The starting design is a nanobody modelled against a bacterial glutaredoxin, with its CDR3 loop lying along the target and its other loops and framework supporting it.

Target sequence: MKKKIKLYTWSYCPYCKRATALLKHKNLAFTEIGIDGDPDAFEKLAAKTGQRSVPFIFIEDEFIGGYDELKALEDQNALEKMVL

Starting nanobody: EVQLVESGGGLVQPGGSLRLSCAASGFTSEYAVLYWVRQAPGKGLEWVSEILVRNGGTKYPDSVKGRFTISRDNAKNTLYLQMNSLRPEDTAVYYCAKMDEGPTGGYYMYRGQGTLVTVSS

Here is the predicted structure of the unmutated complex.
């Protein structure tokens, strides 16, 4: 069974849009959770991950990082394998 | 370096008005979204307004809609919050915030140190 991909995003974030576009092009399912109206959620995610930027990207329970980290996995042909 | 400094807070009676200012320094991209958020005593952060740099579009939660107006003076790099018909439940520390492109790939949240608004008889 494929692992679930989850992104926490902000509506006007270009890196969030790039991340979801990459996943769509790879035919990888994901859940997008907008946190625009929830600054508490942002601060909790930042404290949990050490990252103060969106998107926050998880594969199952593992924090991957943001768009740059997702793109690096795709460039290494590793992304689909991590979801399996 | 991005810095945000709020001013204009104080003590005001219910039904009164205040205008908050936020002086921004550093870079602001066309993709930036500027916010006011507040933290009431013993509570978490609550979003109270946003304005998009790209098109000037604004949004408000129902709790302040019709009473608060966010605006921006691009020439002075200054964000404002006009607060009218203030209520005791509007008592909070008000923070100016920005979501914008940062030094490494990502969309970062920047926030000032806050200004206290107390609405009390």
């Amino acid at each position: 069974m494929k692992k679930k991909i989850k992104l926490y995003t902000w509506s006007y974030c270009p890196y969030c849009k790039r991340a979801t576009a990459l996943l769509k092009h790879k035919n990888l399912a994901f859940t997008e959770i907008g946190i625009d109206g929830d600054p508490d959620a942002f601060e909790k995610l930042a404290a949990k991950t050490g990252q103060r930027s969106v998107p926050f990207i998880f594969i199952e329970d593992e924090f991957i990082g943001g768009y740059d980290e997702l793109k690096a996995l795709e460039d290494q042909n590793a992304l689909e394998k991590m979801v399996l | 370096e991005v810095q945000l400094v709020e001013s204009g807070g104080g003590l005001v009676q219910p039904g009164g008005s205040l205008r908050l200012s936020c002086a921004a320094s550093g870079f602001t991209s066309e993709y930036a979204v500027l916010y006011w958020v507040r933290q009431a005593p013993g509570k978490g952060l609550e979003w109270v307004s946003e304005i998009l740099v790209r098109n000037g579009g604004t949004k408000y939660p129902d709790s302040v809609k019709g009473r608060f107006t966010i605006s921006r003076d691009n020439a002075k790099n200054t964000l404002y919050l006009q607060m009218n018909s203030l209520r005791p439940e509007d008592t909070a520390v008000y923070y100016c915030a920005k979501m914008d492109e940062g030094p490494t790939g990502g969309y970062y949240m920047y926030r000032g140190q806050g200004t206290l608004v107390t609405v009390s008889s």

Residues are numbered sequentially along each chain, not by an antibody scheme. In CDR3, binder Y107 nestles among target W10, Y12, C13, P14 and V54 and shares a backbone hydrogen bond with V54. Binder Y35 and M99 also meet W10, while V33 and L52 rest against Y12. From the framework, V37 and L45 cover target P39, and R111 forms a salt bridge with target E43.

All structures and effects described here are computed predictions, untested by experiment. Each mutant is compared with the parent, the best design so far.

## Mutant 1

Q: Does G106L impair binding to the target?

A: Yes, predicted binding is impaired, so the parent stays. G106 in CDR3 lightly brushes target Y15, S53 and V54. With leucine there, the nanobody cannot be placed reliably, suggesting that the loop needs glycine's small size or backbone freedom.

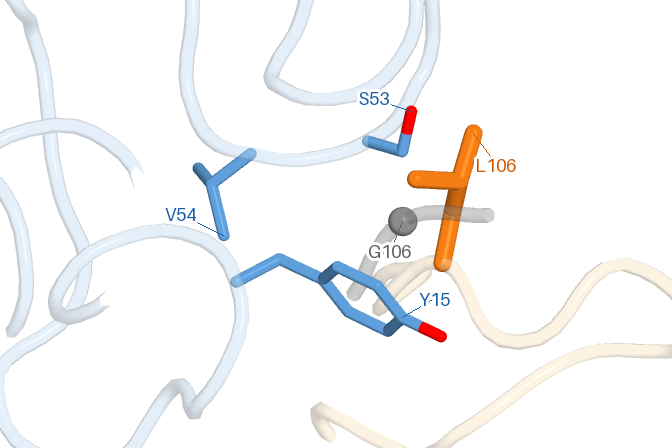
G106L beside target Y15, S53 and V54, with the old side chain gray, the new one orange and target residues blue. Dashes in these pictures mark polar contacts in a single prediction; a bond that most other predictions lack is treated as absent in the text.

## Mutant 2

Q: Does Y31N leave binding unchanged?

A: No, predicted binding goes up, and this becomes the parent. The CDR1 tyrosine rests against target P14, whereas the smaller, polar asparagine only grazes Y12 and P14. The contacts alone do not explain the gain.

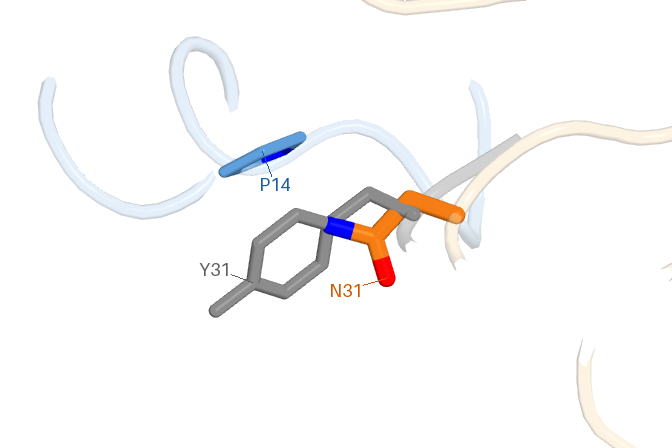
Y31N beside target P14.

## Mutant 3

Q: Is binding better after L52A, G57D, G105S and M109Y, or not?

A: Not better; it is predicted to be about the same, and the parent is kept. In CDR2, A52 loses leucine's contact with target Y12, and position 57 stays off the interface. In CDR3, S105 turns glycine's light touches into packing against target Y15 and a hydrogen bond to D68. Y109 keeps methionine's contact with target F42 and backbone bond to R52, while binder Y107 loses P14. Gains and losses may cancel.

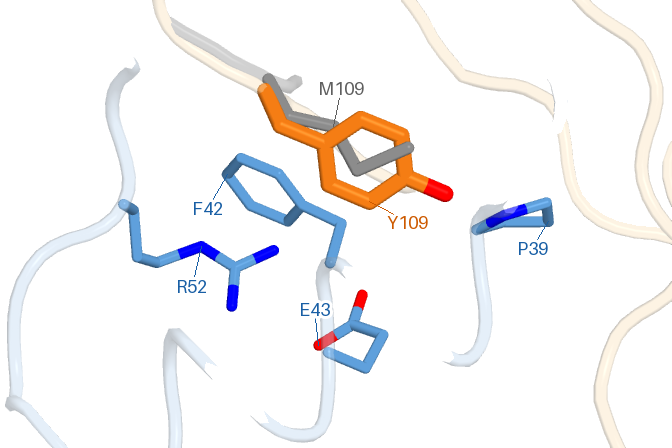
M109Y among target P39, F42, E43 and R52.

## Mutant 4

Q: Briefly, what do E50L, M99V, G106W and Y107M do to binding?

A: They greatly impair it in the prediction, and no credible bound arrangement emerges. Leucine cannot reproduce binder E50's hydrogen bond to target Y12, and valine has less reach than M99 toward target W10. The binder also loses Y107's ring and gains bulk at 106, so no single mutation can be blamed.

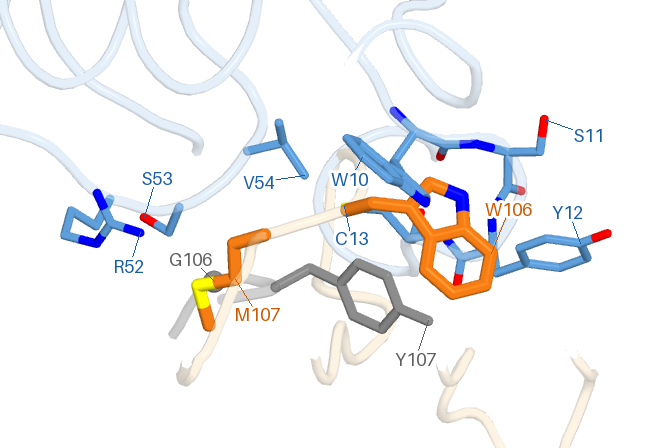
Y107M and G106W overlaid on the parent's pose, near target W10, Y12, C13 and V54.

## Mutant 5

Q: Do N31I, E101Y, Y107H and Y108W impair binding?

A: Yes, predicted binding is severely impaired. In the parent, binder N31 grazes the target, E101 meets target P14, Y108 meets S53, and Y107 spans the patch around C13. A smaller, more polar ring at 107 and larger ones at 101 and 108 may fit poorly, but the mutant's placement is too uncertain to tell.

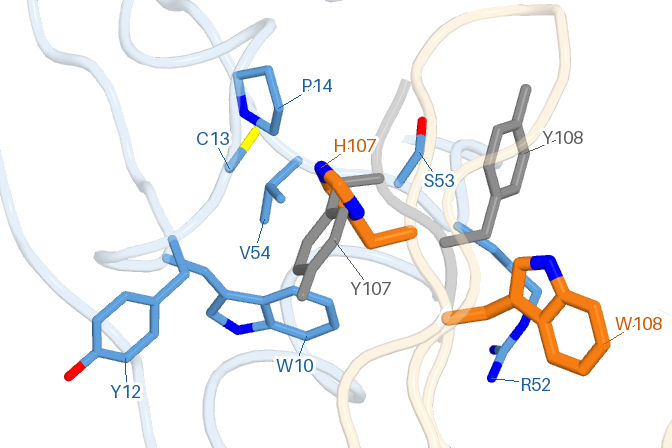
Y107H and Y108W near target W10, Y12, C13, S53 and V54.

## Mutant 6

Q: Does N31S leave binding unchanged?

A: No, predicted binding goes down, so N31 stays. Serine still brushes target Y12 but no longer reaches P14. Since tyrosine also fares worse, asparagine may offer a suitable length and polarity for this edge of the interface.

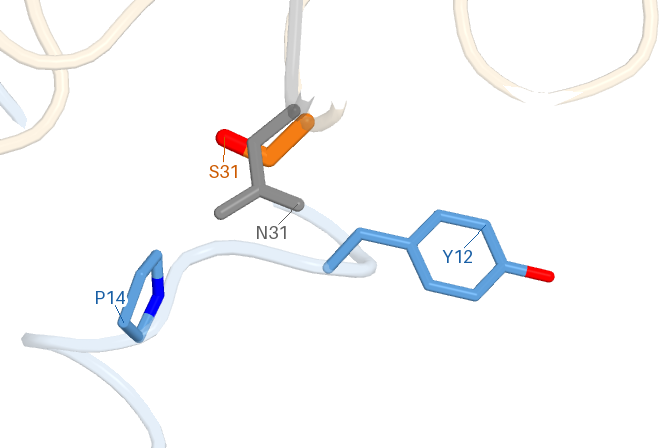
N31S beside target Y12 and P14.

## Mutant 7

Q: Is binding better after V33I, Y35A, E50D and Y107R, or not?

A: It is predicted to be far worse, with no dependable docking. Alanine removes the ring and hydroxyl with which binder Y35 holds target W10. V33 and E50, both partners of target Y12, change size, and arginine brings charge to Y107's largely nonpolar site. Any of these could contribute.

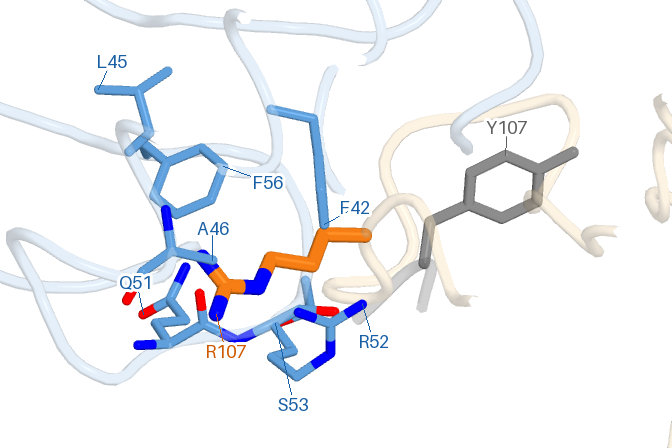
Y107R overlaid on the parent's pose, near target F42, R52, S53 and F56.

## Mutant 8

Q: Briefly, what does E101D do to binding?

A: It improves predicted binding and is carried forward. This CDR3 side chain keeps its charge but shortens, going from resting against target P14 to skimming P14 and Y15. Binder N31 gains a hydrogen bond to the backbone of target Y12, so the benefit may be indirect.

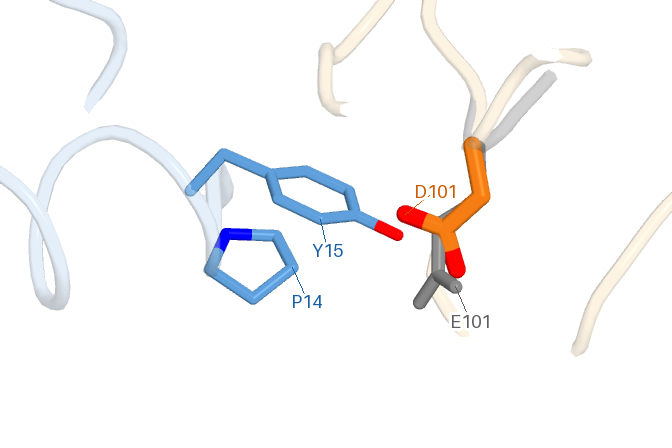
E101D beside target P14 and Y15.

## Mutant 9

Q: Do L52V, M99L, G106F and Y107L impair binding?

A: Yes, heavily in the model, which finds no convincing complex. Binder L52 and M99, which touch target Y12 and W10 respectively, stay hydrophobic but change shape. Position 107 loses its ring and 106 gains one. Hydrophobicity alone appears insufficient here.

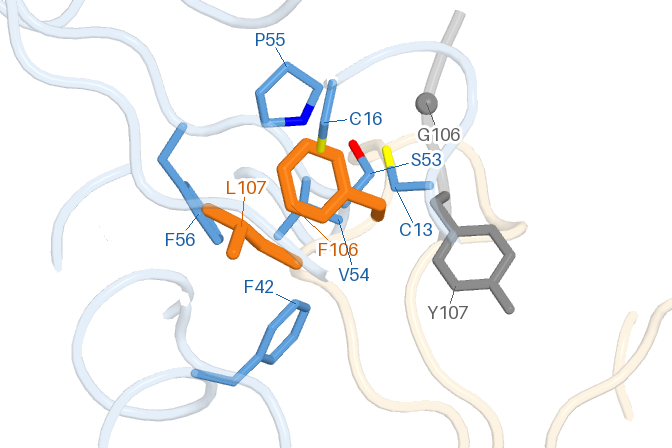
Y107L and G106F overlaid on the parent's pose, near target C13, S53, V54 and P55.

## Mutant 10

Q: Does G105L leave binding unchanged?

A: No, predicted binding drops sharply, and the parent stays. The backbone of binder G105 hydrogen-bonds to target D68, whereas the mutant has no trustworthy placement. In this parent, the loop may be unable to accommodate leucine.

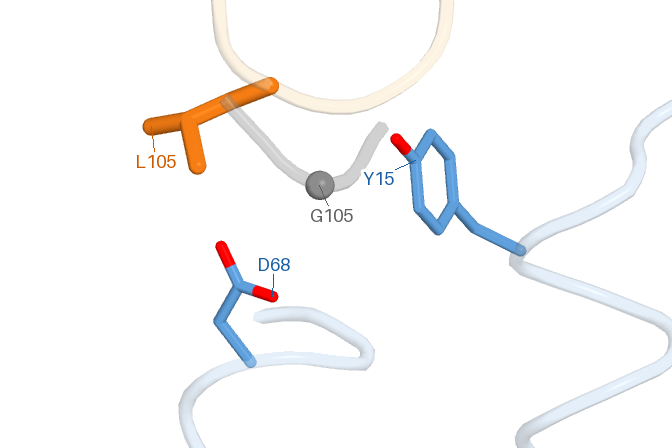
G105L beside target Y15 and D68.

## Mutant 11

Q: Is binding better after G106V, or not?

A: It is predicted to be much worse. Glycine's close approach to target Y15, S53 and V54 gives way to an ill-defined complex. Valine, like leucine, adds bulk and restricts the backbone, strengthening the case for glycine at binder position 106.

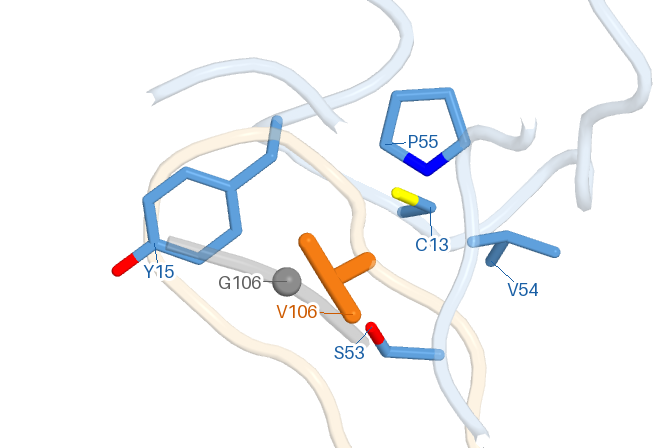
G106V overlaid on the parent's pose, near target C13, Y15, S53, V54 and P55.

## Mutant 12

Q: Briefly, what do L34Y, D101E, G105L and M109Y do to binding?

A: They improve predicted binding, and all four enter the parent. Binder L105 lies against target Y15, Y67 and D68 while keeping the backbone bond to D68. The restored E101 now presses against Y15 and hydrogen-bonds to it. Y109 keeps target F42 and R52 but loses methionine's contact with W10, and position 34 makes no lasting contact either way. Binder E50 also gains packing and a hydrogen bond with target Y12.

Leucine plausibly suits the two tyrosine rings, yet G105L alone is strongly unfavorable. Its fit seems to depend on one or more of the accompanying mutations.

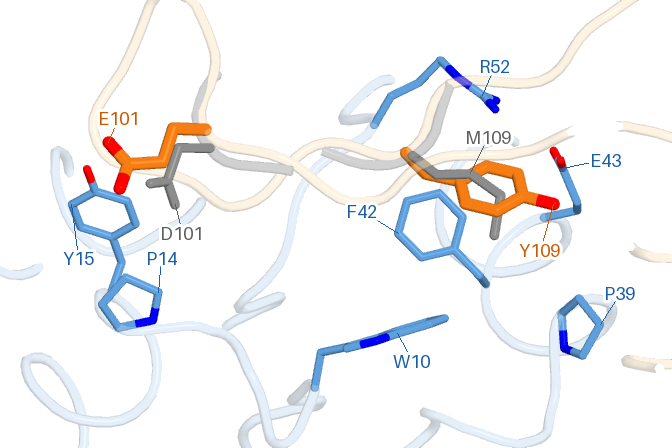
M109Y and D101E with target W10, P14, Y15, F42 and R52.

## Mutant 13

Q: Does L105V impair binding?

A: Yes, modelled binding is impaired, so L105 stays. Valine still touches target Y15, Y67 and D68, but the backbone hydrogen bond to D68 disappears. Branching closer to the backbone may shift the loop out of bonding position.

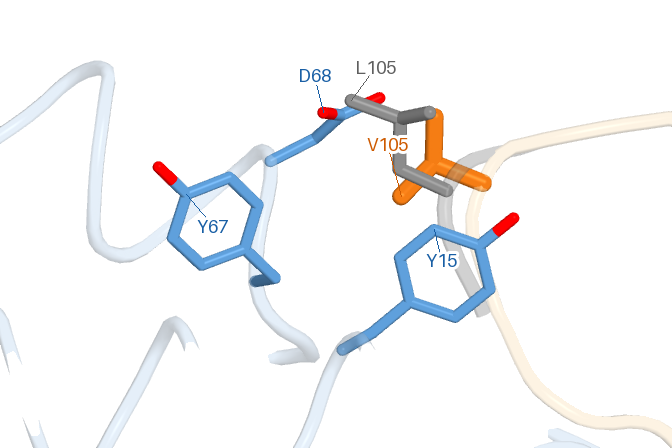
L105V among target Y15, Y67 and D68.

## Mutant 14

Q: Do Y34L, G57D, E101D and L105S leave binding unchanged?

A: No, predicted binding goes down. Binder positions 34 and 57 remain off the interface. D101 loses glutamate's hold on target Y15, and S105 touches Y15 and bonds to D68 but gives up Y67. Binder E50 also stops packing against target Y12. E101D helps in mutant 8, so the preferred length at 101 may depend on its neighbors.

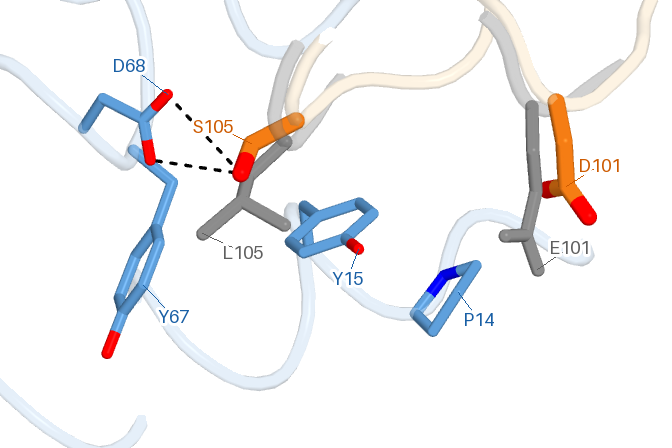
L105S and E101D with target P14, Y15, Y67 and D68.

## Mutant 15

Q: Is binding better after E50I, M99Y, T104N and Y107W, or not?

A: It is computed to be far worse, and the complex is unresolved. Isoleucine cannot make binder E50's hydrogen bond to target Y12, and larger side chains at 99 and 107 may crowd target W10. T104 only skims target D68 in the parent, but its share cannot be separated out.

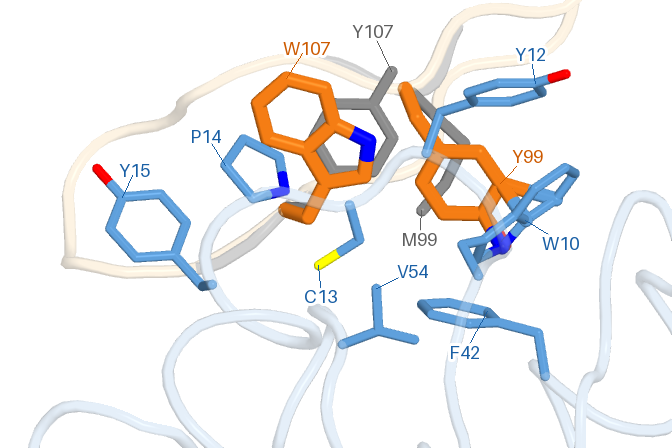
Y107W and M99Y near target W10, Y12, C13 and V54.

## Mutant 16

Q: Briefly, what do V33I, G106T, Y107R and Y108N do to binding?

A: They strongly impair predicted binding, leaving no reliable fit. Binder V33, beside target Y12, grows, and the CDR3 stretch along target S53 and V54 loses its glycine and both rings. These polar replacements probably cannot reproduce its shape.

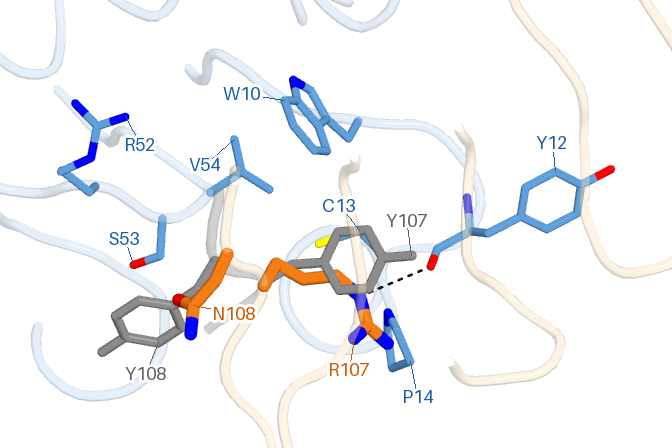
Y107R and Y108N near target W10, Y12, S53 and V54.

## Mutant 17

Q: Do Y35R, L52I, Y107A and Y109W impair binding?

A: Yes, predicted binding is much weaker, with no clear docking position. Target W10 loses the rings of binder Y35 and Y107 as partners, which is probably costly. The side chains facing target Y12 and F42, at 52 and 109, change too and may contribute.

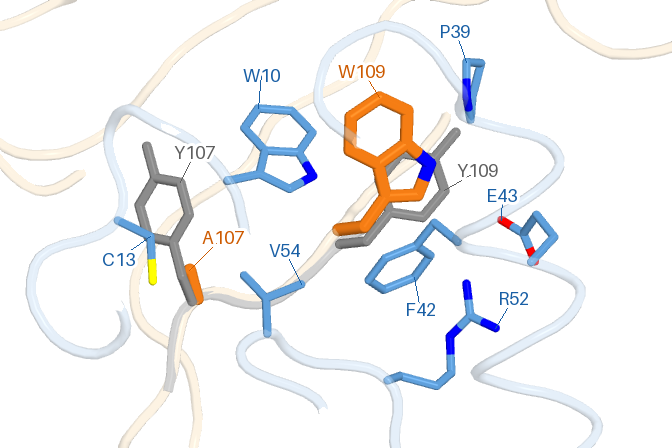
Y107A and Y109W near target W10, C13, F42, R52 and V54.

## Mutant 18

Q: Does T104V leave binding unchanged?

A: No, predicted binding goes down, and the parent stays. Both side chains only graze target D68, but with valine, neighboring binder L105 loses its packing and backbone bond to D68. Threonine's hydroxyl may help position the loop beside this acidic residue.

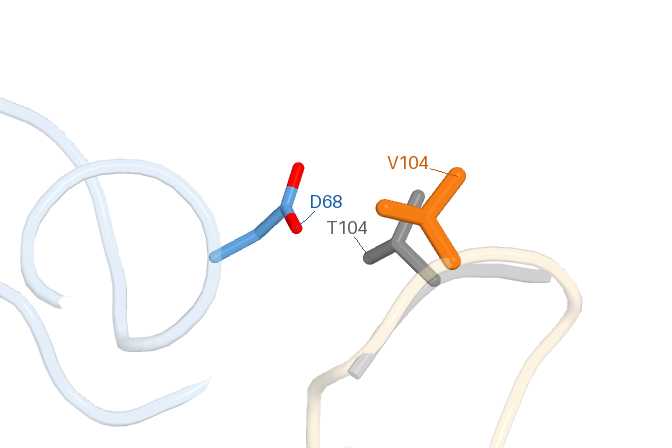
T104V beside target D68.

## What the target wants

The best design is mutant 12, carrying Y31N, L34Y, G105L and M109Y relative to the start. It is predicted to bind far better than the starting nanobody, with moderate confidence in the modelled interface.

Final nanobody: EVQLVESGGGLVQPGGSLRLSCAASGFTSENAVYYWVRQAPGKGLEWVSEILVRNGGTKYPDSVKGRFTISRDNAKNTLYLQMNSLRPEDTAVYYCAKMDEGPTLGYYYYRGQGTLVTVSS

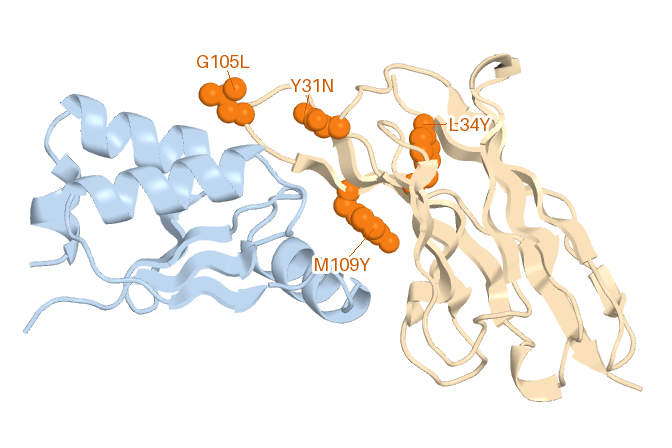
The final complex, with the target pale blue, the binder pale orange and side chains that differ from the start as orange spheres.

The predictions favor aromatic and nonpolar cover for target W10 and Y12, supplied by binder V33, Y35, L52, M99 and Y107, with hydrogen bonds from Y35 and E50. Backbone bonds from binder 107 and 109 hold CDR3 against target V54 and R52, while the framework covers target P39 and pairs R111 with E43. They also favor asparagine at binder 31, threonine at 104, and leucine at 105 against target Y15 and Y67, though that leucine succeeds only in the company of Y34, E101 and Y109.

The models disfavor added bulk at binder G106 and changes that cost the backbone bond from 105 to target D68. Every mutant replacing Y107 fares far worse, so keeping it is prudent, although it is never changed alone.